The starting design was a 125-residue nanobody modelled against the actinomycete long-chain-fatty-acid--CoA ligase FadD13. Numbering runs sequentially along each chain, without an antibody scheme.

Target: MRIAGRIKDLVVRGGENISPREIEELLHTHPDIVDGHVIGVPDAKYGEELMAVVKLRNDAPELTIERLREYCMGRIARFKIPRYLWIVDEFPMTVTGKVRKVEMRQQALEYLRGQQ

Starting nanobody: EVQLVESGGGLVQPGGSLRLSCAASRFRFIMATMYWVRQAPGKGLEWVSEIGSQGNRTKYPDSVKGRFTISRDNAKNTLYLQMNSLRPEDTAVYYCAAKINHINGNIGPPSRDYRGQGTLVTVSS

Here is the predicted structure of the unmutated complex.
């Protein structure tokens, strides 16, 4: 278990500690998803909510949150099913090629605030 | 309402260079794949270049590859096209365009493409 990285990556939803890794492993089984990452975003009811940030195959059909929920149903616990789906063309990366989840969360927050 | 405003067009001699700019506002620039298209007089639209939302993925058709360079400054919400070794056949109105993705789950408008009003580039002796 990674010490600081795993702790910083946890999403706390309604008092439940959720590891993004379990959800990300499921996402990577989806035939249309090339890469997927899960982040927590602020939520008034649960403290945080789950967002799947996903890159699709170039010729993949549209993936909606409803279709993603259908895929996840019966495969992970319901409270671990992402509430939000963000389709991206690329992820923010560190210079070493790792995904920058802190930056990804900030970009998502800026989008969500600008909408409301 | 999305706003894209192109600038930097003009008259230039063959072999010359121009740099086009596109100021983007009223949407989250980082949510968009950005691209340039052009329309030569009497012709249809031609795709010219594309750049990913993080600025790391670029694509060019053979007609401009090696001569044109697309870039973006996400801090300034600005898209650029550096055009070098210009030829008369590059004469066209150049349009900045965006494909904006939103976050599903009750937030944001549907994904769609947007285009500016264009800037004229004339390459002539």
């Amino acid at each position: 278990m990674r010490i600081a990285g795993r702790i910083k990556d946890l999403v706390v939803r309604g008092g439940e500690n959720i590891s993004p890794r379990e959800i990300e492993e499921l996402l990577h089984t989806h035939p249309d998803i090339v890469d997927g990452h899960v982040i927590g975003v602020p939520d008034a009811k649960y403290g945080e909510e789950l967002m799947a940030v996903v890159k699709l195959r170039n010729d993949a059909p549209e993936l909606t949150i409803e279709r993603l929920r259908e895929y996840c149903m019966g495969r992970i616990a319901r409270f671990k099913i992402p509430r939000y789906l963000w389709i991206v063309d690329e992820f923010p990366m560190t210079v070493t090629g790792k995904v920058r989840k802190v930056e990804m969360r900030q970009q998502a927050l800026e989008y969500l605030r600008g909408q409301q | 309402e999305v706003q894209l405003v192109e600038s930097g067009g003009g008259l230039v001699q063959p072999g010359g260079s121009l740099r086009l700019s596109c100021a983007a506002s009223r949407f989250r620039f980082i949510m968009a794949t950005m691209y340039w298209v052009r329309q030569a007089p009497g012709k249809g639209l031609e795709w010219v270049s594309e750049i990913g939302s993080q600025g790391n993925r670029t694509k060019y058709p053979d007609s401009v590859k090696g001569r044109f360079t697309i870039s973006r400054d996400n801090a300034k919400n600005t898209l650029y096209l550096q055009m070098n070794s210009l030829r008369p056949e590059d004469t066209a109105v150049y349009y900045c365009a965006a494909k904006i993705n939103h976050i599903n789950g009750n937030i944001g408008p549907p994904s769609r493409d947007y285009r500016g009003q264009g800037t004229l580039v004339t390459v002539s002796s």

CDR1 lay against the target helix carrying Gln107, Glu110 and Tyr111, while CDR2 hydrogen bonded to an acidic target loop at Asp89 and Glu90. In CDR3, Ile103 nestled among the target's Met51, Tyr84, Trp86, Ala108 and Tyr111, and binder Asn104 paired backbones with a target strand at Leu85. Every structure here, and every gain, loss or tie, is a computational estimate rather than a measurement.

The first trial combined I30T and I103F, and all told the variant was predicted to bind more weakly. Binder Ile30 had rested on target Gln107, and binder Ile103 in the largely aromatic patch. No reliable pose emerged, so crowding by the phenyl ring is only a guess. The start remained the working design.

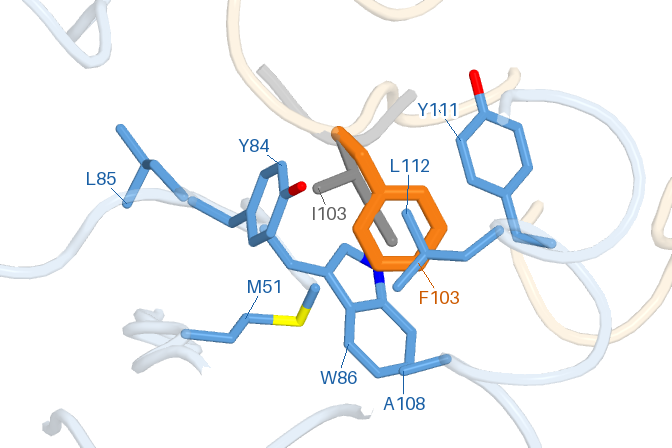
I103F among target Met51, Tyr84, Trp86 and Tyr111, with the old side chain gray, the new one orange and target residues blue. The close-ups each come from a single predicted structure, whose polar contacts are dashed; the discussion ignores those that don't recur across predictions.

Modelling suggested that, with M31I and N101F, the binder lost much of its affinity. Its Met31 had lain against target Trp86 and Tyr111, while its Asn101 only grazed Ile87 and Tyr111. Branching or bulk may have fitted poorly there, but the variant could not be placed with confidence.

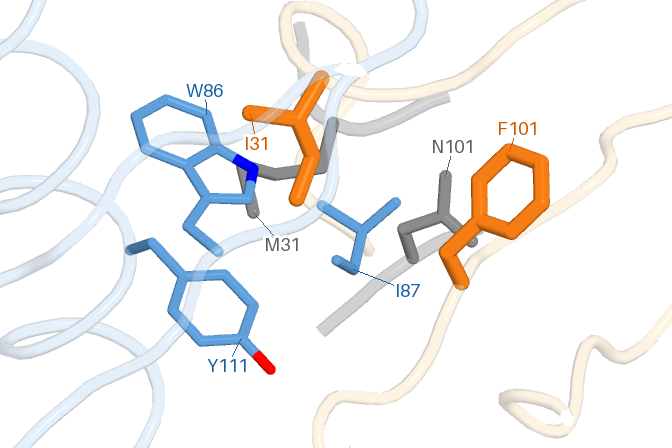
M31I and N101F, overlaid on the earlier pose, near target Trp86, Ile87 and Tyr111.

Judged against the working design, the variant with R28I and G105W had a looser predicted hold. Binder Arg28 had leaned on target Glu110 and Tyr111, and binder Gly105 had skimmed Ile65, Arg83 and Tyr84. Losing a positive charge near glutamate or a flexible glycine could each hurt, though no dependable pose showed which.

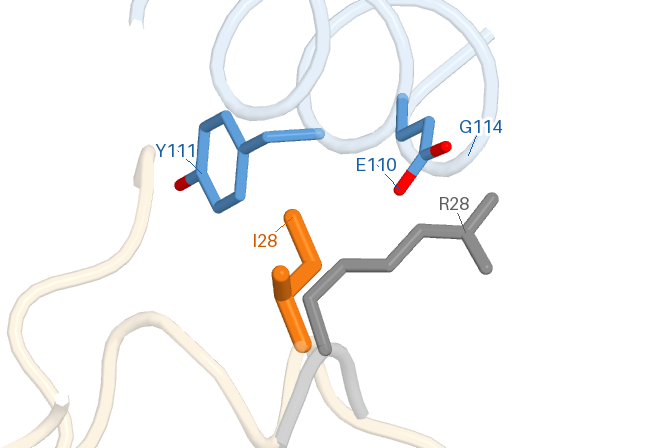
R28I, overlaid on the earlier pose, beside target Glu110 and Tyr111.

For the binder carrying N104Q, computed association was favored over the working design. Like asparagine, glutamine touched target Ile65 and paired backbones with Leu85, but it also hydrogen bonded to the backbone of Leu63 and Ile65 and packed against Thr64 and Leu85. The extra methylene probably brought the amide within reach. Binder Arg57 also settled against target Glu90, and N104Q was kept.

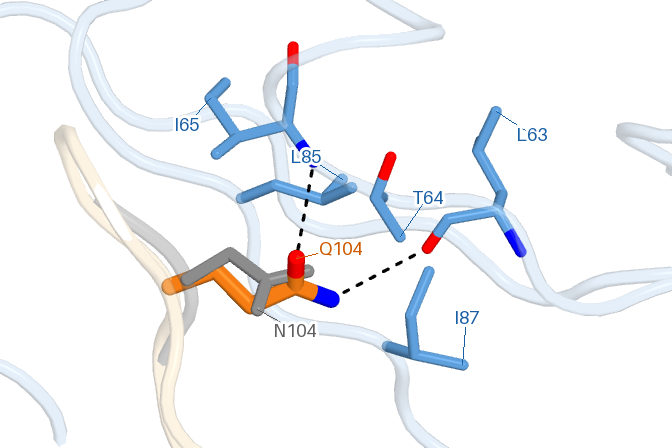
N104Q with target Leu63, Thr64, Ile65 and Leu85.

The I107G variant was expected to bind more tightly, and it became the working design. Neither residue at this CDR3 position made a lasting target contact, so contacts do not explain the gain. Glycine may have let the loop bend more comfortably.

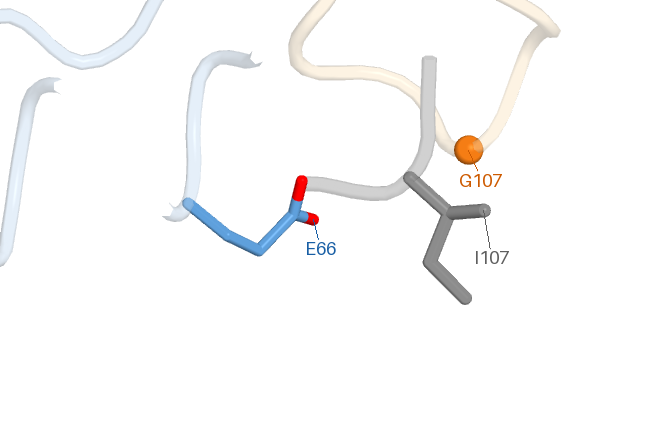
I107G with target Glu66.

With G55M and R57K swapped into CDR2, predicted binding ended up about the same. Methionine traded glycine's backbone hydrogen bond to target Glu90 for packing against Glu90, Pro92 and Met93. Lysine lost arginine's contacts, including a salt bridge to target Asp89. Gains and losses may have cancelled, and neither substitution was kept.

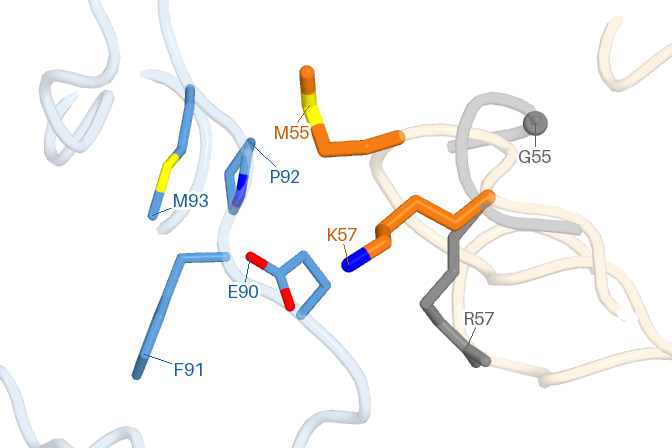
G55M and R57K near target Glu90, Pro92 and Met93, with the old binder overlaid on the new pose.

Overall, the variant with N101A and H102L bound more strongly in the model. Binder Asn101 had by now packed against target Ile87, and binder His102 had hydrogen bonded to Tyr111, whereas their replacements only brushed the target. The benefit may have been indirect, since the backbone of binder Ile103 gained a hydrogen bond to target Tyr111. Both substitutions were carried forward.

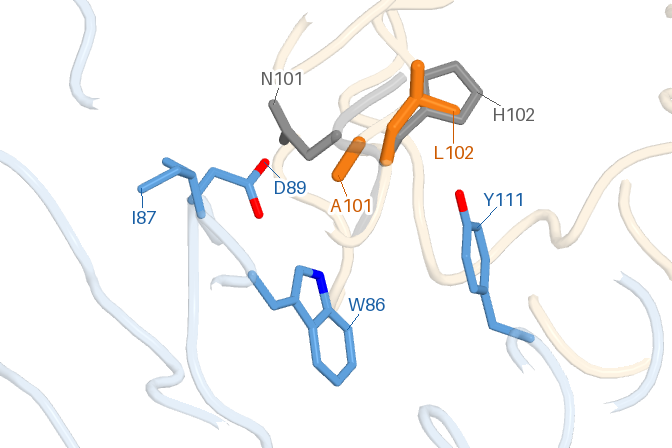
N101A and H102L near target Trp86, Ile87 and Tyr111.

Modelling indicated that Q54K cost the binder a great deal of affinity. Its Gln54 had stretched along target Glu90, Phe91 and Pro92, with a backbone hydrogen bond to Glu90. Lysine kept only the Glu90 packing, and CDR1 lost contacts with the target helix. Fit apparently mattered more here than a complementary charge.

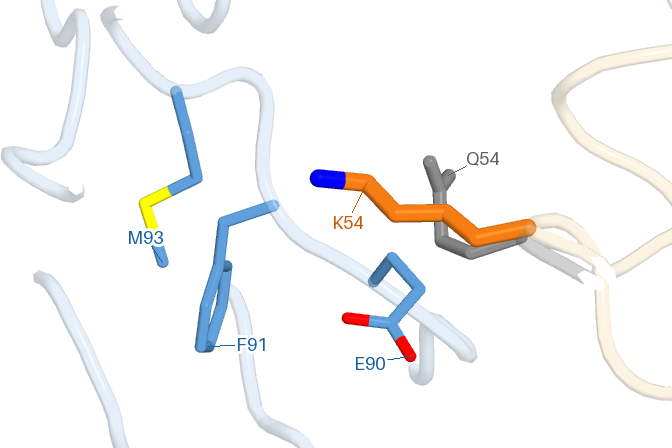
Q54K near target Glu90, Phe91 and Met93, with the old binder overlaid on the new pose.

Compared with the working design, the G55Y variant's modelled hold was far looser. Tyrosine found no steady partner, the backbone bonds from binder positions 53 and 55 to target Glu90 vanished, and CDR1 lost helix contacts. Methionine had been tolerated here alongside R57K, so the rigid ring may have mattered more than losing glycine.

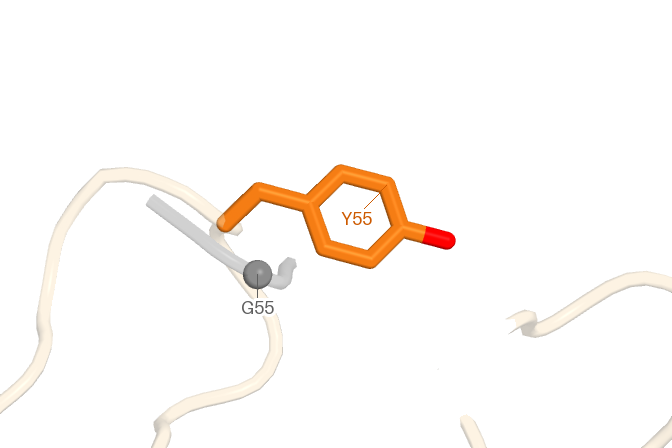
G55Y, with the old binder overlaid on the new pose and no target residue near enough to draw.

With I30P and N56S, predicted association was on par with the working design, which stayed unchanged. Proline rested on target Gln107 as isoleucine had, and serine hydrogen bonded to target Glu90 in place of asparagine's backbone bond. Each apparently did much the same job as its predecessor.

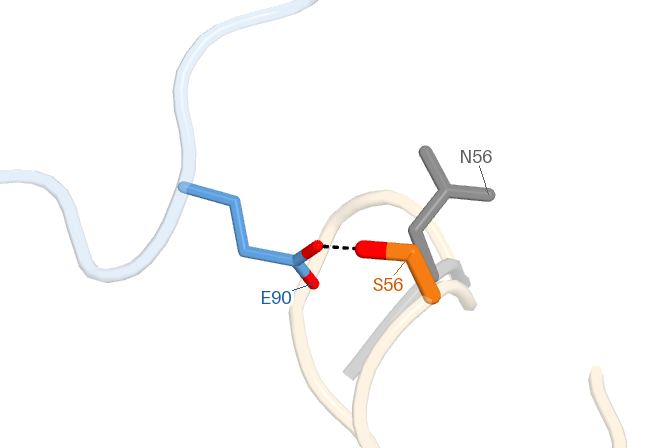
N56S beside target Glu90.

The variant with I103L and P110Y was expected to bind far less tightly. Binder Ile103 had occupied the aromatic patch, and binder Pro110 had touched target Glu62. Leucine branches differently and tyrosine removes proline's backbone restraint, but with no trustworthy pose, neither could be singled out.

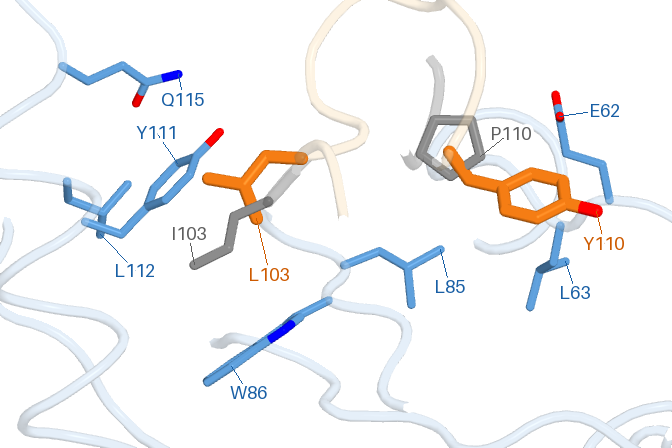
I103L and P110Y, overlaid on the earlier pose, near target Glu62, Trp86 and Tyr111.

Swapping in S53Y and G105P gave a much weaker predicted binder, with no settled pose. Binder Ser53 had hydrogen bonded to target Asp89 and Glu90, and the backbone of binder Gly105 to Arg83. Tyrosine might have crowded the acidic loop, while proline restricts the backbone and lacks an amide hydrogen.

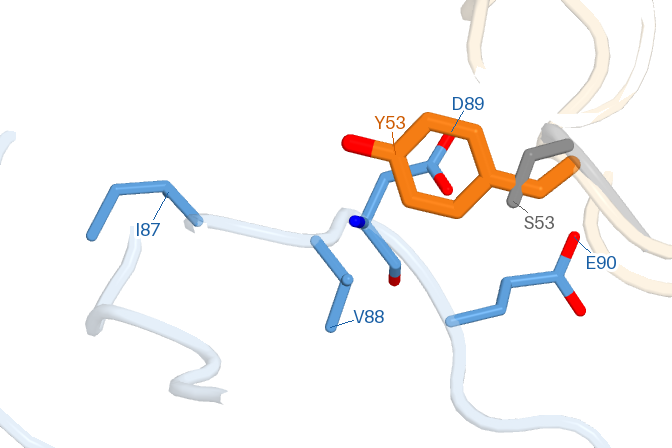
S53Y, overlaid on the earlier pose, beside target Ile87, Val88, Asp89 and Glu90.

All told, the variant with M31W and T33H was computed to bind far more weakly. Tryptophan stayed on target Trp86 but exchanged Tyr111 for Val88 and Gln107, and histidine preserved the hydrogen bond to Asp89. However, binder Ile30 left target Gln107 and binder Arg57 lost its salt bridge, suggesting that the larger CDR1 residues displaced their neighbors.

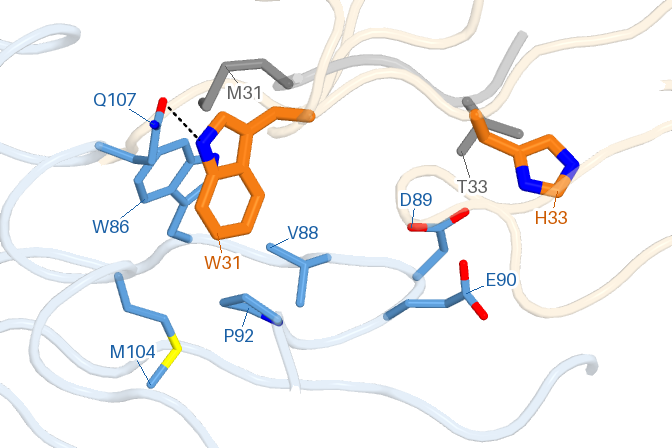
M31W and T33H with target Trp86, Val88, Asp89 and Gln107.

Modelling suggested that, with I103T and G105V, affinity fell sharply. Threonine put a smaller, polar group where isoleucine had met the hydrophobic patch, and valine added branching where glycine's backbone had bonded to target Arg83. Either could be responsible, as the variant had no reliable placement.

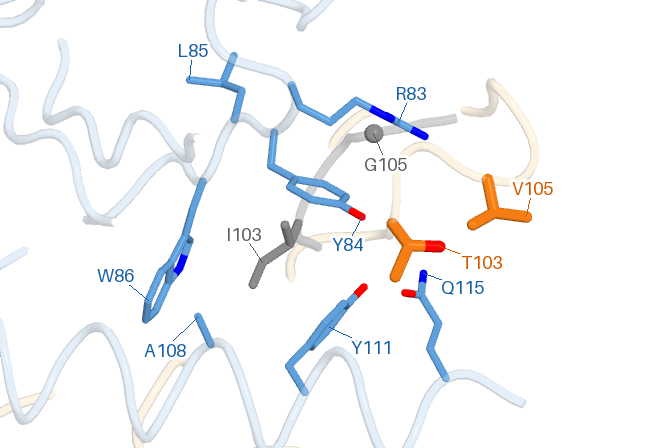
I103T and G105V, overlaid on the earlier pose, near target Arg83, Tyr84, Trp86 and Tyr111.

Against the working design, M31I with A101S gave a far looser predicted hold. Isoleucine still touched target Trp86 and Tyr111, and serine added hydrogen bonds to Trp86 and Ile87, which alanine had only grazed. Binder Gln54 slipped off target Phe91, but the contacts hardly explain so large a drop.

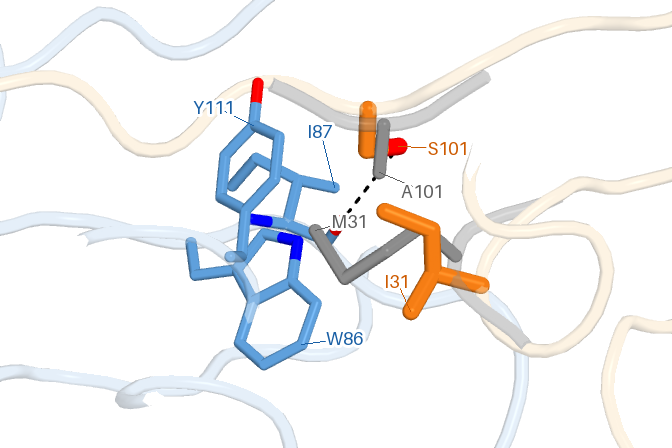
M31I and A101S near target Trp86, Ile87 and Tyr111.

For the binder carrying Q104I, computed association was strongly disfavored, and no convincing pose was found. Isoleucine's side chain cannot reproduce glutamine's hydrogen bonds to the target backbone at Leu63 and Ile65. Together with the asparagine result, this suggested a need for both reach and a polar tip.

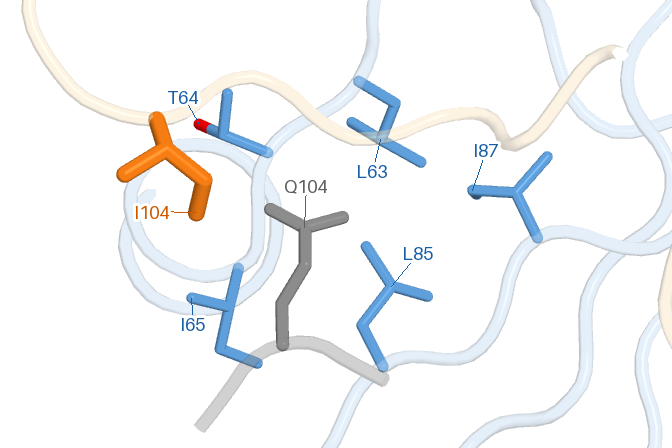
Q104I, overlaid on the earlier pose, with target Leu63, Thr64, Ile65 and Leu85.

The variant with N56R and R57E was expected to bind more tightly, and both substitutions were kept. Binder Arg56 retained the backbone bond to target Glu90 and added a salt bridge to it, a hydrogen bond to the Phe91 backbone and packing against Met93. Binder Glu57 gave up the Asp89 salt bridge for one with target Lys55 and made a backbone bond to Glu90, despite their like charges. The new pairings presumably outweighed that repulsion.

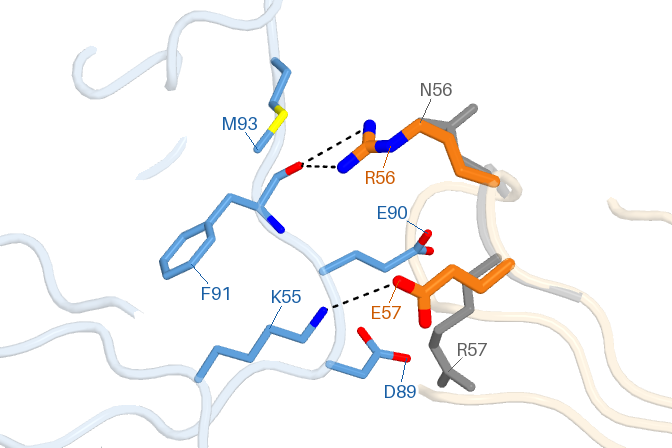
N56R and R57E with target Lys55, Asp89, Glu90, Phe91 and Met93.

That variant was the best overall, carrying N56R, R57E, N101A, H102L, N104Q and I107G, and it was predicted to bind far better than the start.

Final nanobody: EVQLVESGGGLVQPGGSLRLSCAASRFRFIMATMYWVRQAPGKGLEWVSEIGSQGRETKYPDSVKGRFTISRDNAKNTLYLQMNSLRPEDTAVYYCAAKIALIQGNGGPPSRDYRGQGTLVTVSS

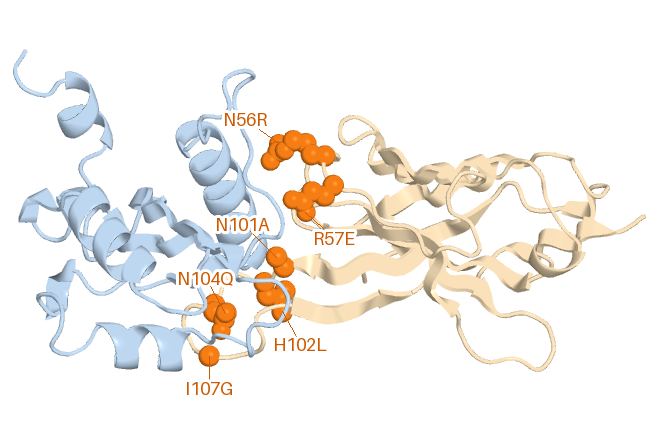
The final complex, with the target pale blue, the binder pale orange and side chains that differ from the start as orange spheres.

The predictions favored a binder that grips both the target's hydrophobic patch and its acidic loop. In CDR3, that meant isoleucine at 103 against target Trp86 and Tyr111, a long amide at 104 to reach the target backbone, and glycine at 107. Alanine and leucine at 101 and 102 were favored as a pair. In CDR2, the preferences were glutamine at 54, small residues at 53 and 55, and arginine and glutamate at 56 and 57, facing target Glu90 and Lys55 respectively. In CDR1, Arg28 and Met31 covered the helix and Thr33 bonded to target Asp89, while position 30 tolerated proline.

The clearest things to avoid were lysine at binder position 54, tyrosine at 55 and isoleucine at 104. Every variant that altered the binder's Met31, Ile103 or Gly105 also fared worse in the predictions, though always alongside a second substitution, so the case for preserving each is suggestive rather than settled.